# Mutations in a nanobody designed against ribosomal protein L11 methyltransferase

The target was ribosomal protein L11 methyltransferase from a termite gut metagenome.

Target sequence, possibly a single domain: MNYLEFTFHTIPSTEIIHDVLSAVLGEVGFDSFMEHECGIKGYIPKEAFNKEAMEEALRDFPLDDVRISYIWQEAEDKDWNEEWEKNRQ

Starting nanobody, numbered sequentially along the chain: EVQLQASGGGLVQAGGSLRLSCAASGSSGRLVTMAWYRQSPGKERELVAKSQLGYSTYADSVKGRFTISNDAAKNTVDLQMNSLKPEDTAVYYCNALFLIRPGGRRGLLWVWGQGTQVTVSS

Structure prediction before any mutation:
Amino acid sequence: MNYLEFTFHTIPSTEIIHDVLSAVLGEVGFDSFMEHECGIKGYIPKEAFNKEAMEEALRDFPLDDVRISYIWQEAEDKDWNEEWEKNRQ
Amino acid sequence: EVQLQASGGGLVQAGGSLRLSCAASGSSGRLVTMAWYRQSPGKERELVAKSQLGYSTYADSVKGRFTISNDAAKNTVDLQMNSLKPEDTAVYYCNALFLIRPGGRRGLLWVWGQGTQVTVSS
Repeated sequence: MNYLEFTFHTIPSTEIIHDVLSAVLGEVGFDSFMEHECGIKGYIPKEAFNKEAMEEALRDFPLDDVRISYIWQEAEDKDWNEEWEKNRQ
Repeated sequence: EVQLQASGGGLVQAGGSLRLSCAASGSSGRLVTMAWYRQSPGKERELVAKSQLGYSTYADSVKGRFTISNDAAKNTVDLQMNSLKPEDTAVYYCNALFLIRPGGRRGLLWVWGQGTQVTVSS
């Protein structure tokens, strides 16, 4: 299954903010998360990804004064084989 | 089974004070936000005050007159309403956001309490 990997950063960066973020992202189709310095990584199948839905959920984030930023890439090339596949799209 | 119970409403003359209380029972998660909303007939429900992660915020129309606070002795989140005006007349509702773990995954649960009527006579 083809996944997108998002790296989310939050300001401020606290365990409770990261936990709330993972709950919000789960509602829009993210199905796994990893701890990351100053944020979390989230994973979503490409066919489930809806950018508008994700960005609306982030705009409606239930905690005040939390800034969330992210970058993303295709995760499948990273997860399957270090020997044959380079980290690429 | 988290339930919220709002209480403390009543009839008061303009310039008077009331204290509303909101108590949570049956909690199975971590309380993240507690808020007070109000609704007058024919109008949309509006945010009055919110307590979130130790910080409080207020609607402009109530700043300086209303104070949200914890009452540790009663395990409630209270709304102290001073210098009440007829335009504060409404049903007041408390609302909370809990962080829960259904099946080990993180989730959010919004819970609403029943309303309590506040009537401010001129």

Every structure and every effect on binding described here was computed, and none was measured.

## Step 1: Asparagine in place of Leu108

Asparagine in place of Leu108, in the nanobody's CDR3 loop, was predicted to weaken binding severely. The leucine had rested against Val20 and Ala23 on a target helix, and without it no reliable binding pose emerged. Those nonpolar side chains offer an amide no hydrogen-bond partners, which probably made asparagine costly to bury. The starting design remained the parent sequence.

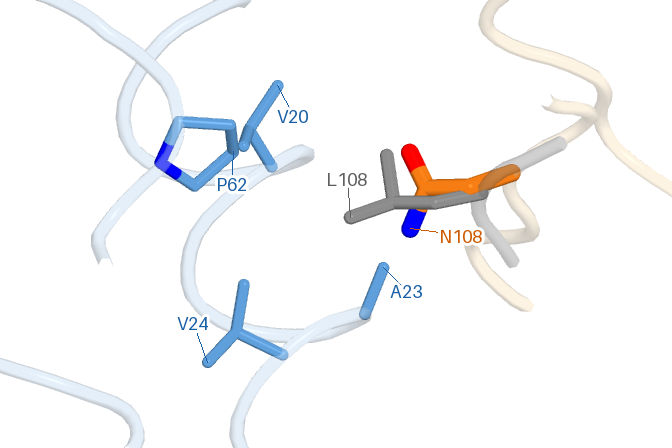
Asparagine (orange) in place of Leu108 (gray), overlaid on the parent pose, with target Val20, Ala23, Val24 and Pro62 in blue. Throughout, dashed lines are the polar contacts of just the one model drawn; a bond that most other predictions lack is treated as absent in the text.

## Step 2: Phenylalanine in place of Gln52

Phenylalanine in place of Gln52, in CDR2, was predicted to be strongly deleterious and was dropped. The glutamine had hydrogen-bonded to the backbone of Pro62 and Asp64 in a target loop while lying against Leu63 between them. The variant could not be placed with confidence, plausibly because a phenyl ring adds bulk and cannot replace those bonds.

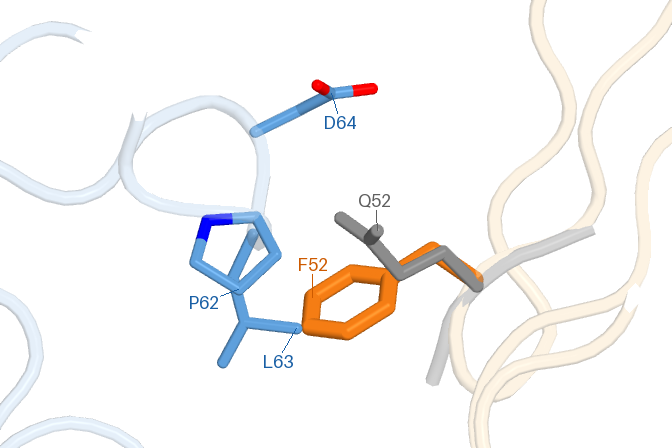
Phenylalanine in place of Gln52, overlaid on the parent pose beside target Pro62, Leu63 and Asp64.

## Step 3: Tryptophan in place of Arg105, alanine in place of Leu108

With tryptophan in place of Arg105 and alanine in place of Leu108, the nanobody was expected to be a far weaker binder. Arg105 had hydrogen-bonded to the backbone of target Asp31, and Leu108 had covered target Val20 and Ala23. No convincing complex formed. Alanine may have been too short to cover the helix, but the effects of the two CDR3 mutations could not be separated. Neither was kept.

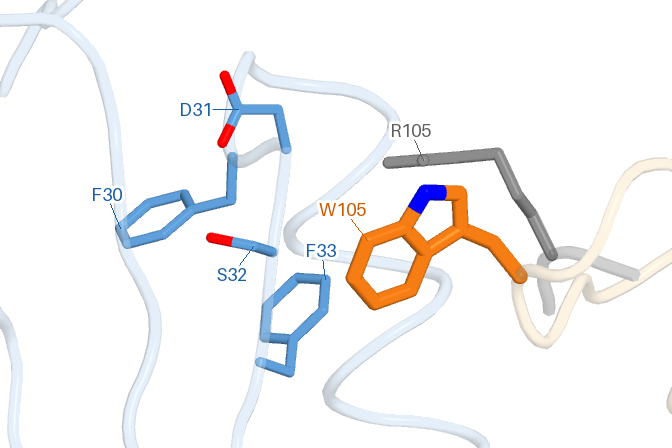
Tryptophan in place of Arg105, near target Phe30, Asp31, Ser32 and Phe33.

## Step 4: Isoleucine in place of Leu99

Isoleucine in place of Leu99, in CDR3, was predicted to diminish binding, so leucine stayed. The side chain's contact moved from target Asp19 to Val20. Elsewhere, nanobody Arg30 gained a salt bridge to target Asp19, while nanobody Arg105 lost its hydrogen bond to the backbone of target Asp31. Branching closer to the backbone may have reseated CDR3 at a cost the new salt bridge did not repay.

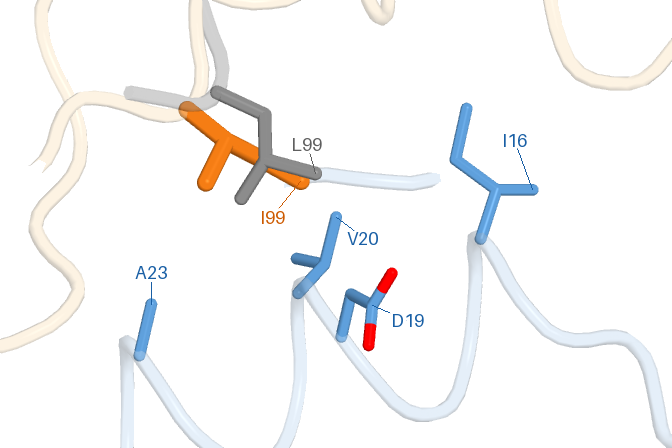
Isoleucine in place of Leu99, with target Ile16, Asp19, Val20 and Ala23.

## Step 5: Methionine in place of Leu108

Methionine in place of Leu108 was predicted to weaken binding and was set aside. It touched target Ala23 and Val24, whereas leucine had touched Val20 and Ala23. Nanobody Gln52 also settled against target Asp64 but lost its hydrogen bond to the Pro62 backbone. Hydrophobicity alone seemed insufficient at position 108, where leucine's compact fork probably fitted the helix better than a flexible chain.

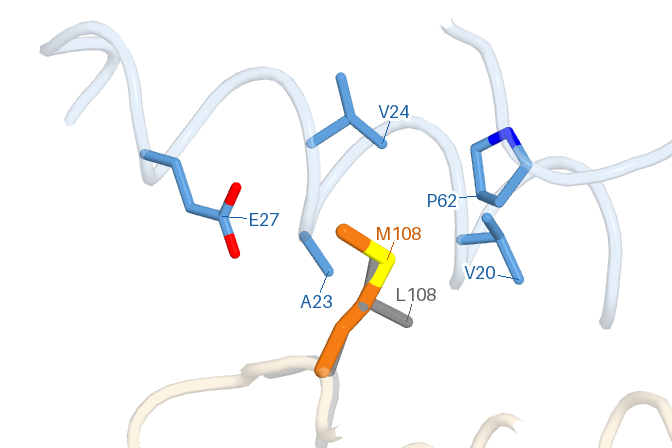
Methionine in place of Leu108, with target Val20, Ala23, Val24, Glu27 and Pro62.

## Step 6: Threonine in place of Leu97

The variant with threonine in place of Leu97, in CDR3, was expected to be a weaker binder and was not retained. Leucine had sat against target Pro62, which threonine only grazed. The pose shifted, and nanobody Gln52 lost its hydrogen bond to that proline's backbone. The shorter, more polar side chain probably gave the nonpolar ring too little support.

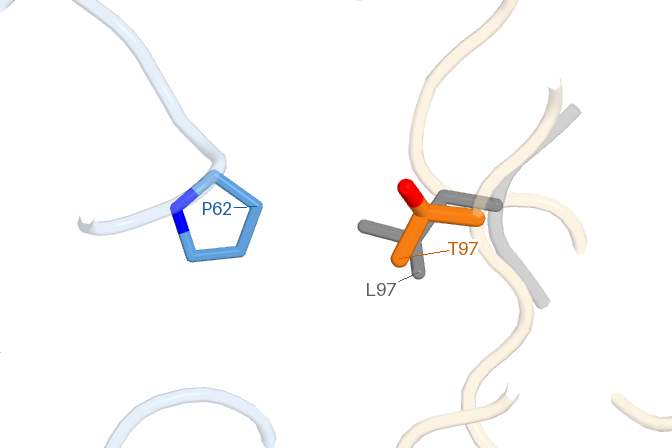
Threonine in place of Leu97, beside target Pro62.

## Step 7: Glutamate in place of Arg106, phenylalanine in place of Leu108

Glutamate in place of Arg106, together with phenylalanine in place of Leu108, was predicted to diminish binding sharply. Arg106, in CDR3, had lain across target Asp19 and Ala23 and formed a salt bridge with the aspartate. The variant had no dependable pose and was discarded. Glutamate may have been repelled by target Asp19, the ring may have crowded Leu108's former site on target Val20 and Ala23, or both.

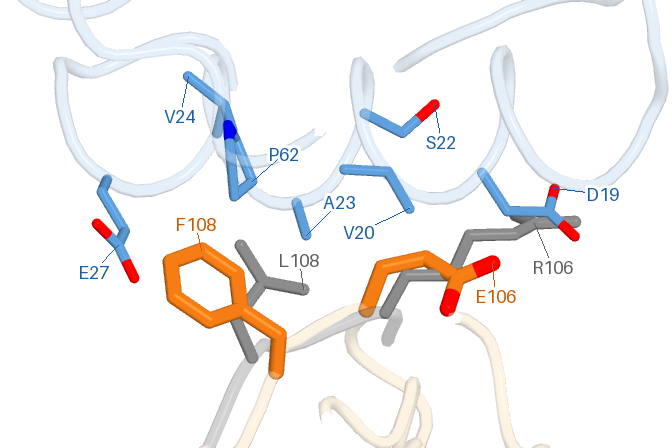
Glutamate in place of Arg106 and phenylalanine in place of Leu108, with target residues including Asp19, Val20, Ala23 and Val24.

## Step 8: Tryptophan in place of Phe98

Tryptophan in place of Phe98 was predicted to be deleterious, and the parent sequence stood. Neither residue made a lasting contact with the target, so the contacts did not explain the result. The larger ring might have disturbed the shape of CDR3, given that its neighbors Leu97 and Leu99 both met the target.

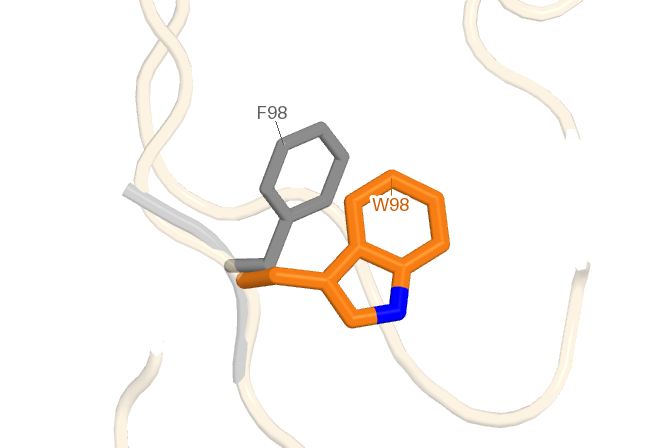
Tryptophan in place of Phe98, with no target residue near enough to draw.

## Step 9: Isoleucine in place of Arg105

Isoleucine in place of Arg105 was predicted to be neutral. The hydrogen bond to the backbone of target Asp31 disappeared, and isoleucine found no consistent contact of its own. That bond apparently contributed little, as is common when water can satisfy both partners. Arginine stayed in the parent sequence.

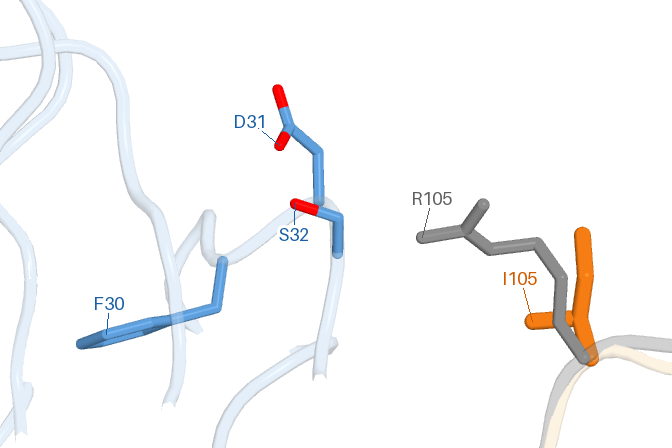
Isoleucine in place of Arg105, near target Phe30, Asp31 and Ser32.

## Step 10: Proline in place of Leu97

Proline in place of Leu97 was predicted to weaken binding greatly and was rejected. Where leucine had met target Pro62, the variant gave no trustworthy arrangement to inspect. Proline has less reach, restricts the backbone and lacks an amide hydrogen, so it may have both removed the contact and distorted the base of CDR3.

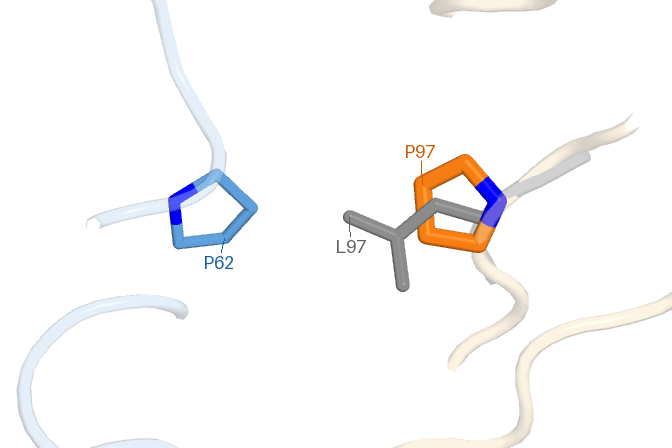
Proline in place of Leu97, overlaid on the parent pose beside target Pro62.

## Step 11: Asparagine in place of Gln52

With asparagine in place of Gln52, the design was expected to be a much weaker binder, and glutamine was retained. No well-defined pose was found. Asparagine keeps the amide but is one methylene shorter, which suggested that glutamine's length mattered for reaching the backbone of target Pro62 and Asp64 while lying along Leu63.

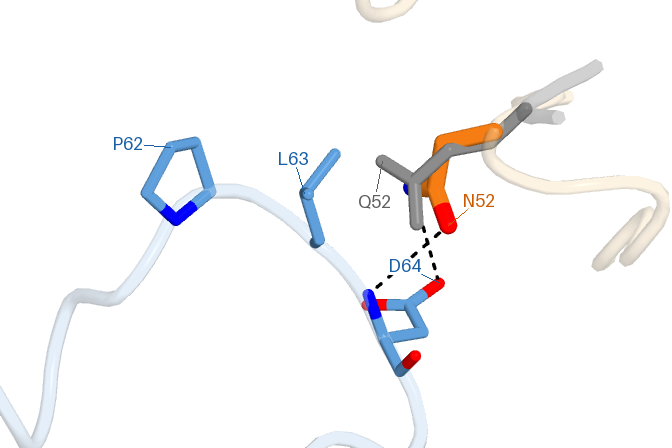
Asparagine in place of Gln52, with target Pro62, Leu63 and Asp64.

## Step 12: Isoleucine in place of Thr33

Isoleucine in place of Thr33, in CDR1, was predicted to strengthen binding. Threonine had only brushed target Pro62 and Leu63, whereas isoleucine nestled against both. It retains threonine's branching but exchanges the hydroxyl for an ethyl group, which probably suited this nonpolar stretch of loop. Nanobody Gln52 gained packing against target Asp64 and gave up its hydrogen bond to the Pro62 backbone, so that bond appeared dispensable. Ile33 entered the parent sequence.

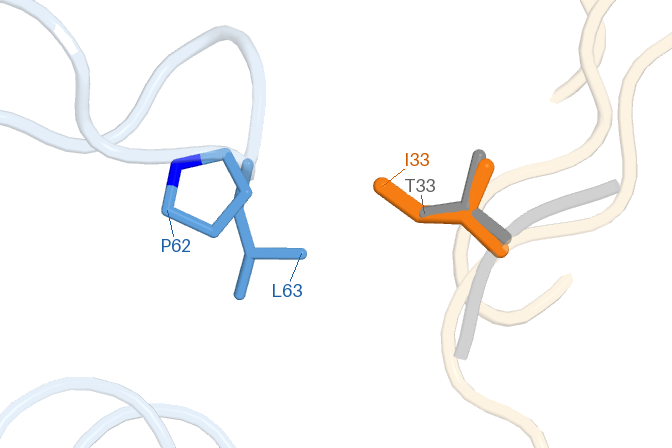
Isoleucine in place of Thr33, with target Pro62 and Leu63.

## Step 13: Tryptophan in place of Leu97

Tryptophan in place of Leu97 was predicted to be highly deleterious relative to the new parent sequence, and was dropped. The variant could not be positioned reliably, perhaps because the indole overfilled the space leucine had occupied against target Pro62. Taken with threonine and proline, this pointed to a site that was selective for size and shape.

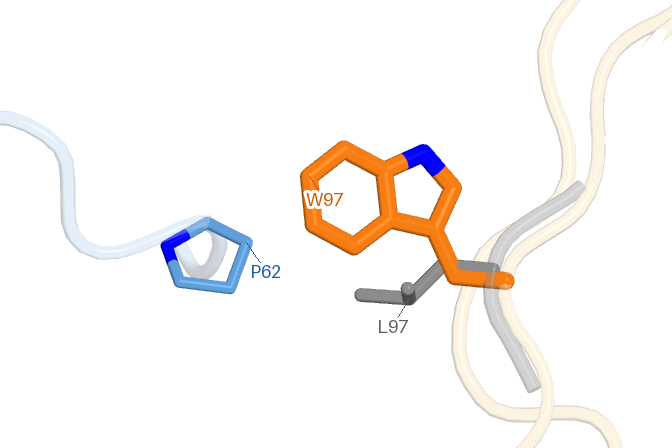
Tryptophan in place of Leu97, overlaid on the parent pose beside target Pro62.

## Step 14: Arginine in place of Leu99

Arginine in place of Leu99 was predicted to diminish binding drastically and was not kept. Leucine had leaned on target Asp19, so a salt bridge was conceivable, yet no credible complex emerged. The position also lay near target Ile16, Val20 and Ala23, a nonpolar setting that probably accommodated leucine better than a long, charged side chain.

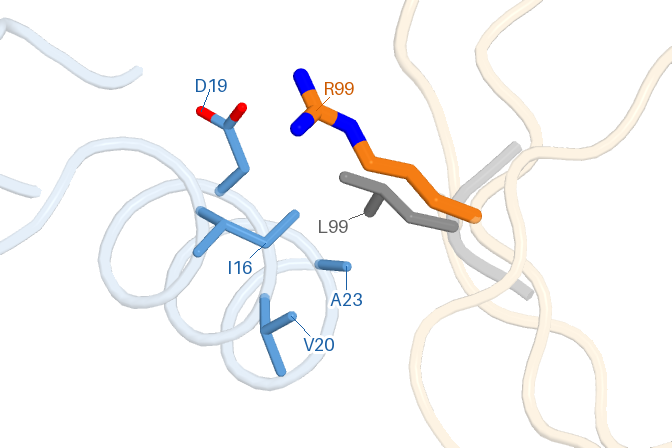
Arginine in place of Leu99, overlaid on the parent pose with target Ile16, Asp19, Val20 and Ala23.

## Step 15: Isoleucine in place of Gln52, valine in place of Gly107

Combining isoleucine in place of Gln52 with valine in place of Gly107 was predicted to weaken binding severely. Gln52 had contacted target Leu63 and Asp64 and hydrogen-bonded to the latter's backbone, while Gly107, in CDR3, had skimmed target Ala23. The variant's pose was unresolved. Losing the glutamine was a likely cause given its earlier replacements, although valine could have contributed. Neither mutation went forward.

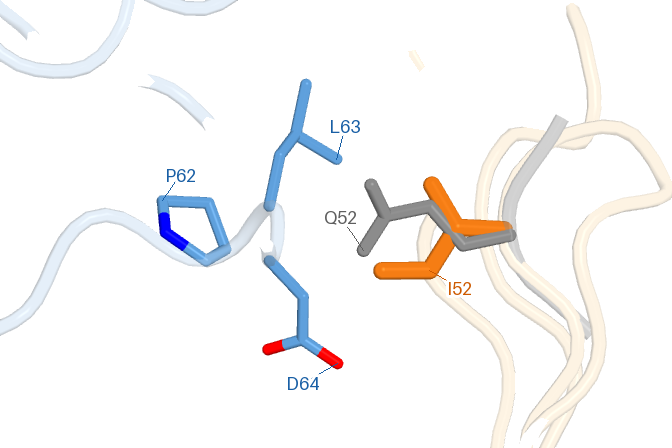
Isoleucine in place of Gln52, overlaid on the parent pose with target Pro62, Leu63 and Asp64.

## Step 16: Histidine in place of Arg106, phenylalanine in place of Gly107

Histidine in place of Arg106 and phenylalanine in place of Gly107 were together predicted to boost binding, and both joined the parent sequence. Histidine preserved arginine's packing against target Asp19 and Ala23 without the salt bridge. Phenylalanine, like glycine, only grazed target Ala23, and it added a light touch on Glu27.

Elsewhere in CDR3, Leu99 gained contact with target Val20, and Arg105 with target Gly26. The loop may therefore have settled more closely along the helix, though neither mutation was tested alone and neither could be given the credit.

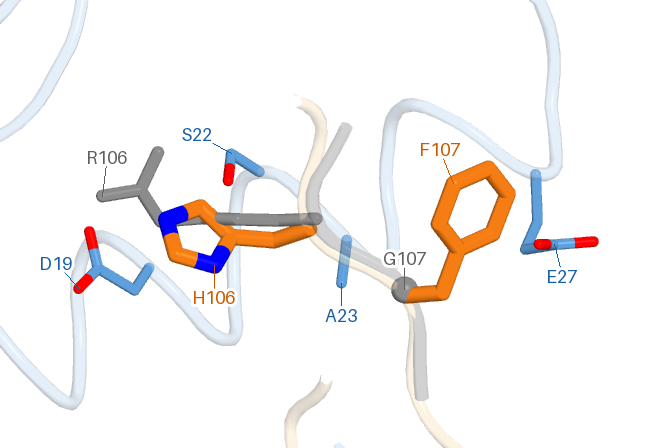
Histidine in place of Arg106 and phenylalanine in place of Gly107, with target Asp19, Ser22, Ala23 and Glu27.

## Step 17: Phenylalanine in place of Leu53 and Leu108

A nanobody with phenylalanine in place of both Leu53 and Leu108 was expected to be a far weaker binder. Leu53, in CDR2, had met target Ile16, and Leu108 still covered target Val20 and Ala23. No clear binding mode remained. Rigid rings may have been too bulky at either site, and because phenylalanine at 108 again came with a second mutation, its own effect stayed uncertain. Both leucines were retained.

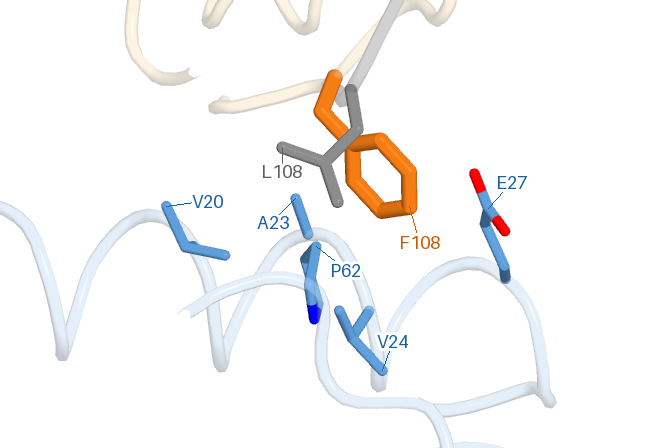
Phenylalanine in place of Leu108, with target Val20, Ala23, Val24, Glu27 and Pro62.

## Step 18: Serine in place of Met34

Serine in place of Met34, in CDR1, was predicted to be neutral and was not adopted. Neither side chain engaged the target consistently. This position usually points into a nanobody's core, so an unchanged binding prediction said little about whether the fold would remain as stable.

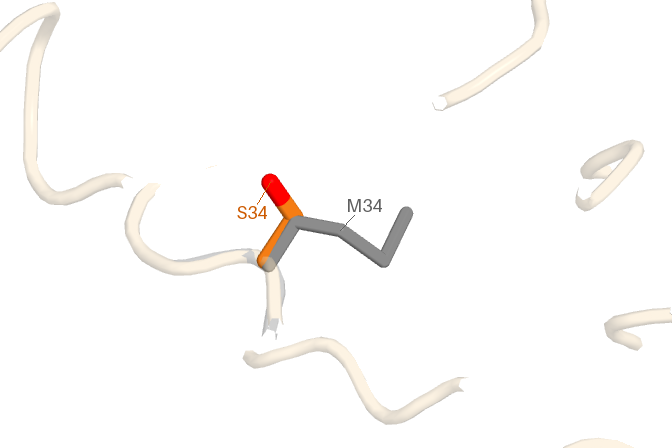
Serine in place of Met34, with no target residue close enough to show.

## Step 19: Arginine in place of Pro102

Arginine in place of Pro102, in CDR3, was predicted to be beneficial and was carried forward. Neither residue held a steady contact with the target, and nanobody Arg105 lost its contact with target Gly26, so the contacts left the gain unexplained. Removing proline may have relaxed the loop, or the added positive charge may have complemented the acidic target at a distance.

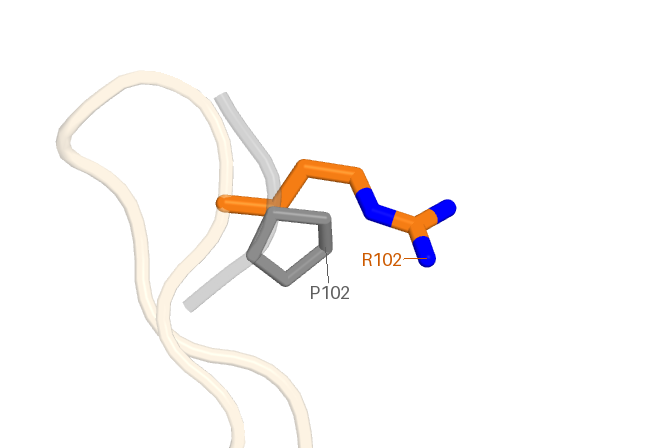
Arginine in place of Pro102, with no target residue near enough to appear.

## The design with Ile33, Arg102, His106 and Phe107

The best design carried isoleucine in place of Thr33, arginine in place of Pro102, histidine in place of Arg106 and phenylalanine in place of Gly107. It was expected to be a much stronger binder than the starting nanobody, and its interface was modelled with confidence.

Final sequence: EVQLQASGGGLVQAGGSLRLSCAASGSSGRLVIMAWYRQSPGKERELVAKSQLGYSTYADSVKGRFTISNDAAKNTVDLQMNSLKPEDTAVYYCNALFLIRRGGRHFLLWVWGQGTQVTVSS

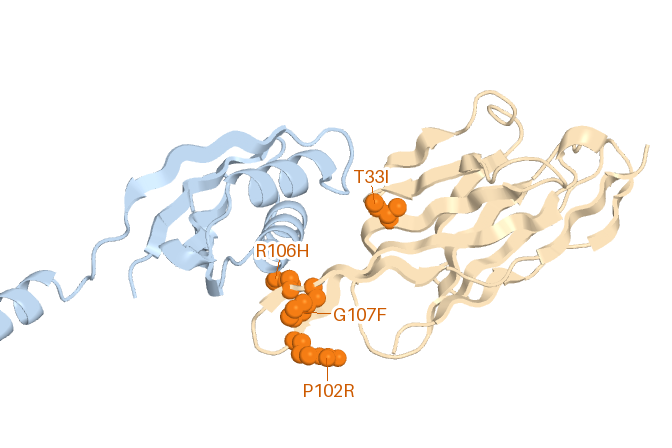
The whole final complex, with the target in pale blue, the nanobody in pale orange and the mutated side chains as orange spheres.

## What the predictions favored against this target

The predictions favored medium-sized aliphatic side chains over two target surfaces. On the helix, nanobody Leu108 covered target Val20 and Ala23, Leu99 met target Asp19 and Val20, and Leu53 joined Arg30 against target Ile16. On the loop, nanobody Leu97 and Ile33 shared target Pro62, with Ile33 also reaching target Leu63. Nanobody Val32, never mutated, bridged the two surfaces through target Val20 and Leu63.

Among the nanobody's polar residues, glutamine was favored at 52, probably for an amide able to reach the backbone of target Asp64. Lys50 formed a salt bridge with the same aspartate, though its importance was untested. The hydrogen bond from Arg105, made to the backbone of target Asp31 at first and Phe30 finally, seemed expendable when tested. So did the salt bridge from Arg106, at least when histidine kept the packing and Phe107 accompanied it. Away from direct contact, arginine was preferred to proline at 102, and phenylalanine to tryptophan at 98.

The mutations to avoid were replacements of nanobody Gln52, Leu97, Leu99 or Leu108. Every variant that altered one of them, even conservatively, was predicted to bind more weakly. The predicted gains came from leaving those residues intact, extending nonpolar contact at position 33 and varying the nearby parts of CDR3.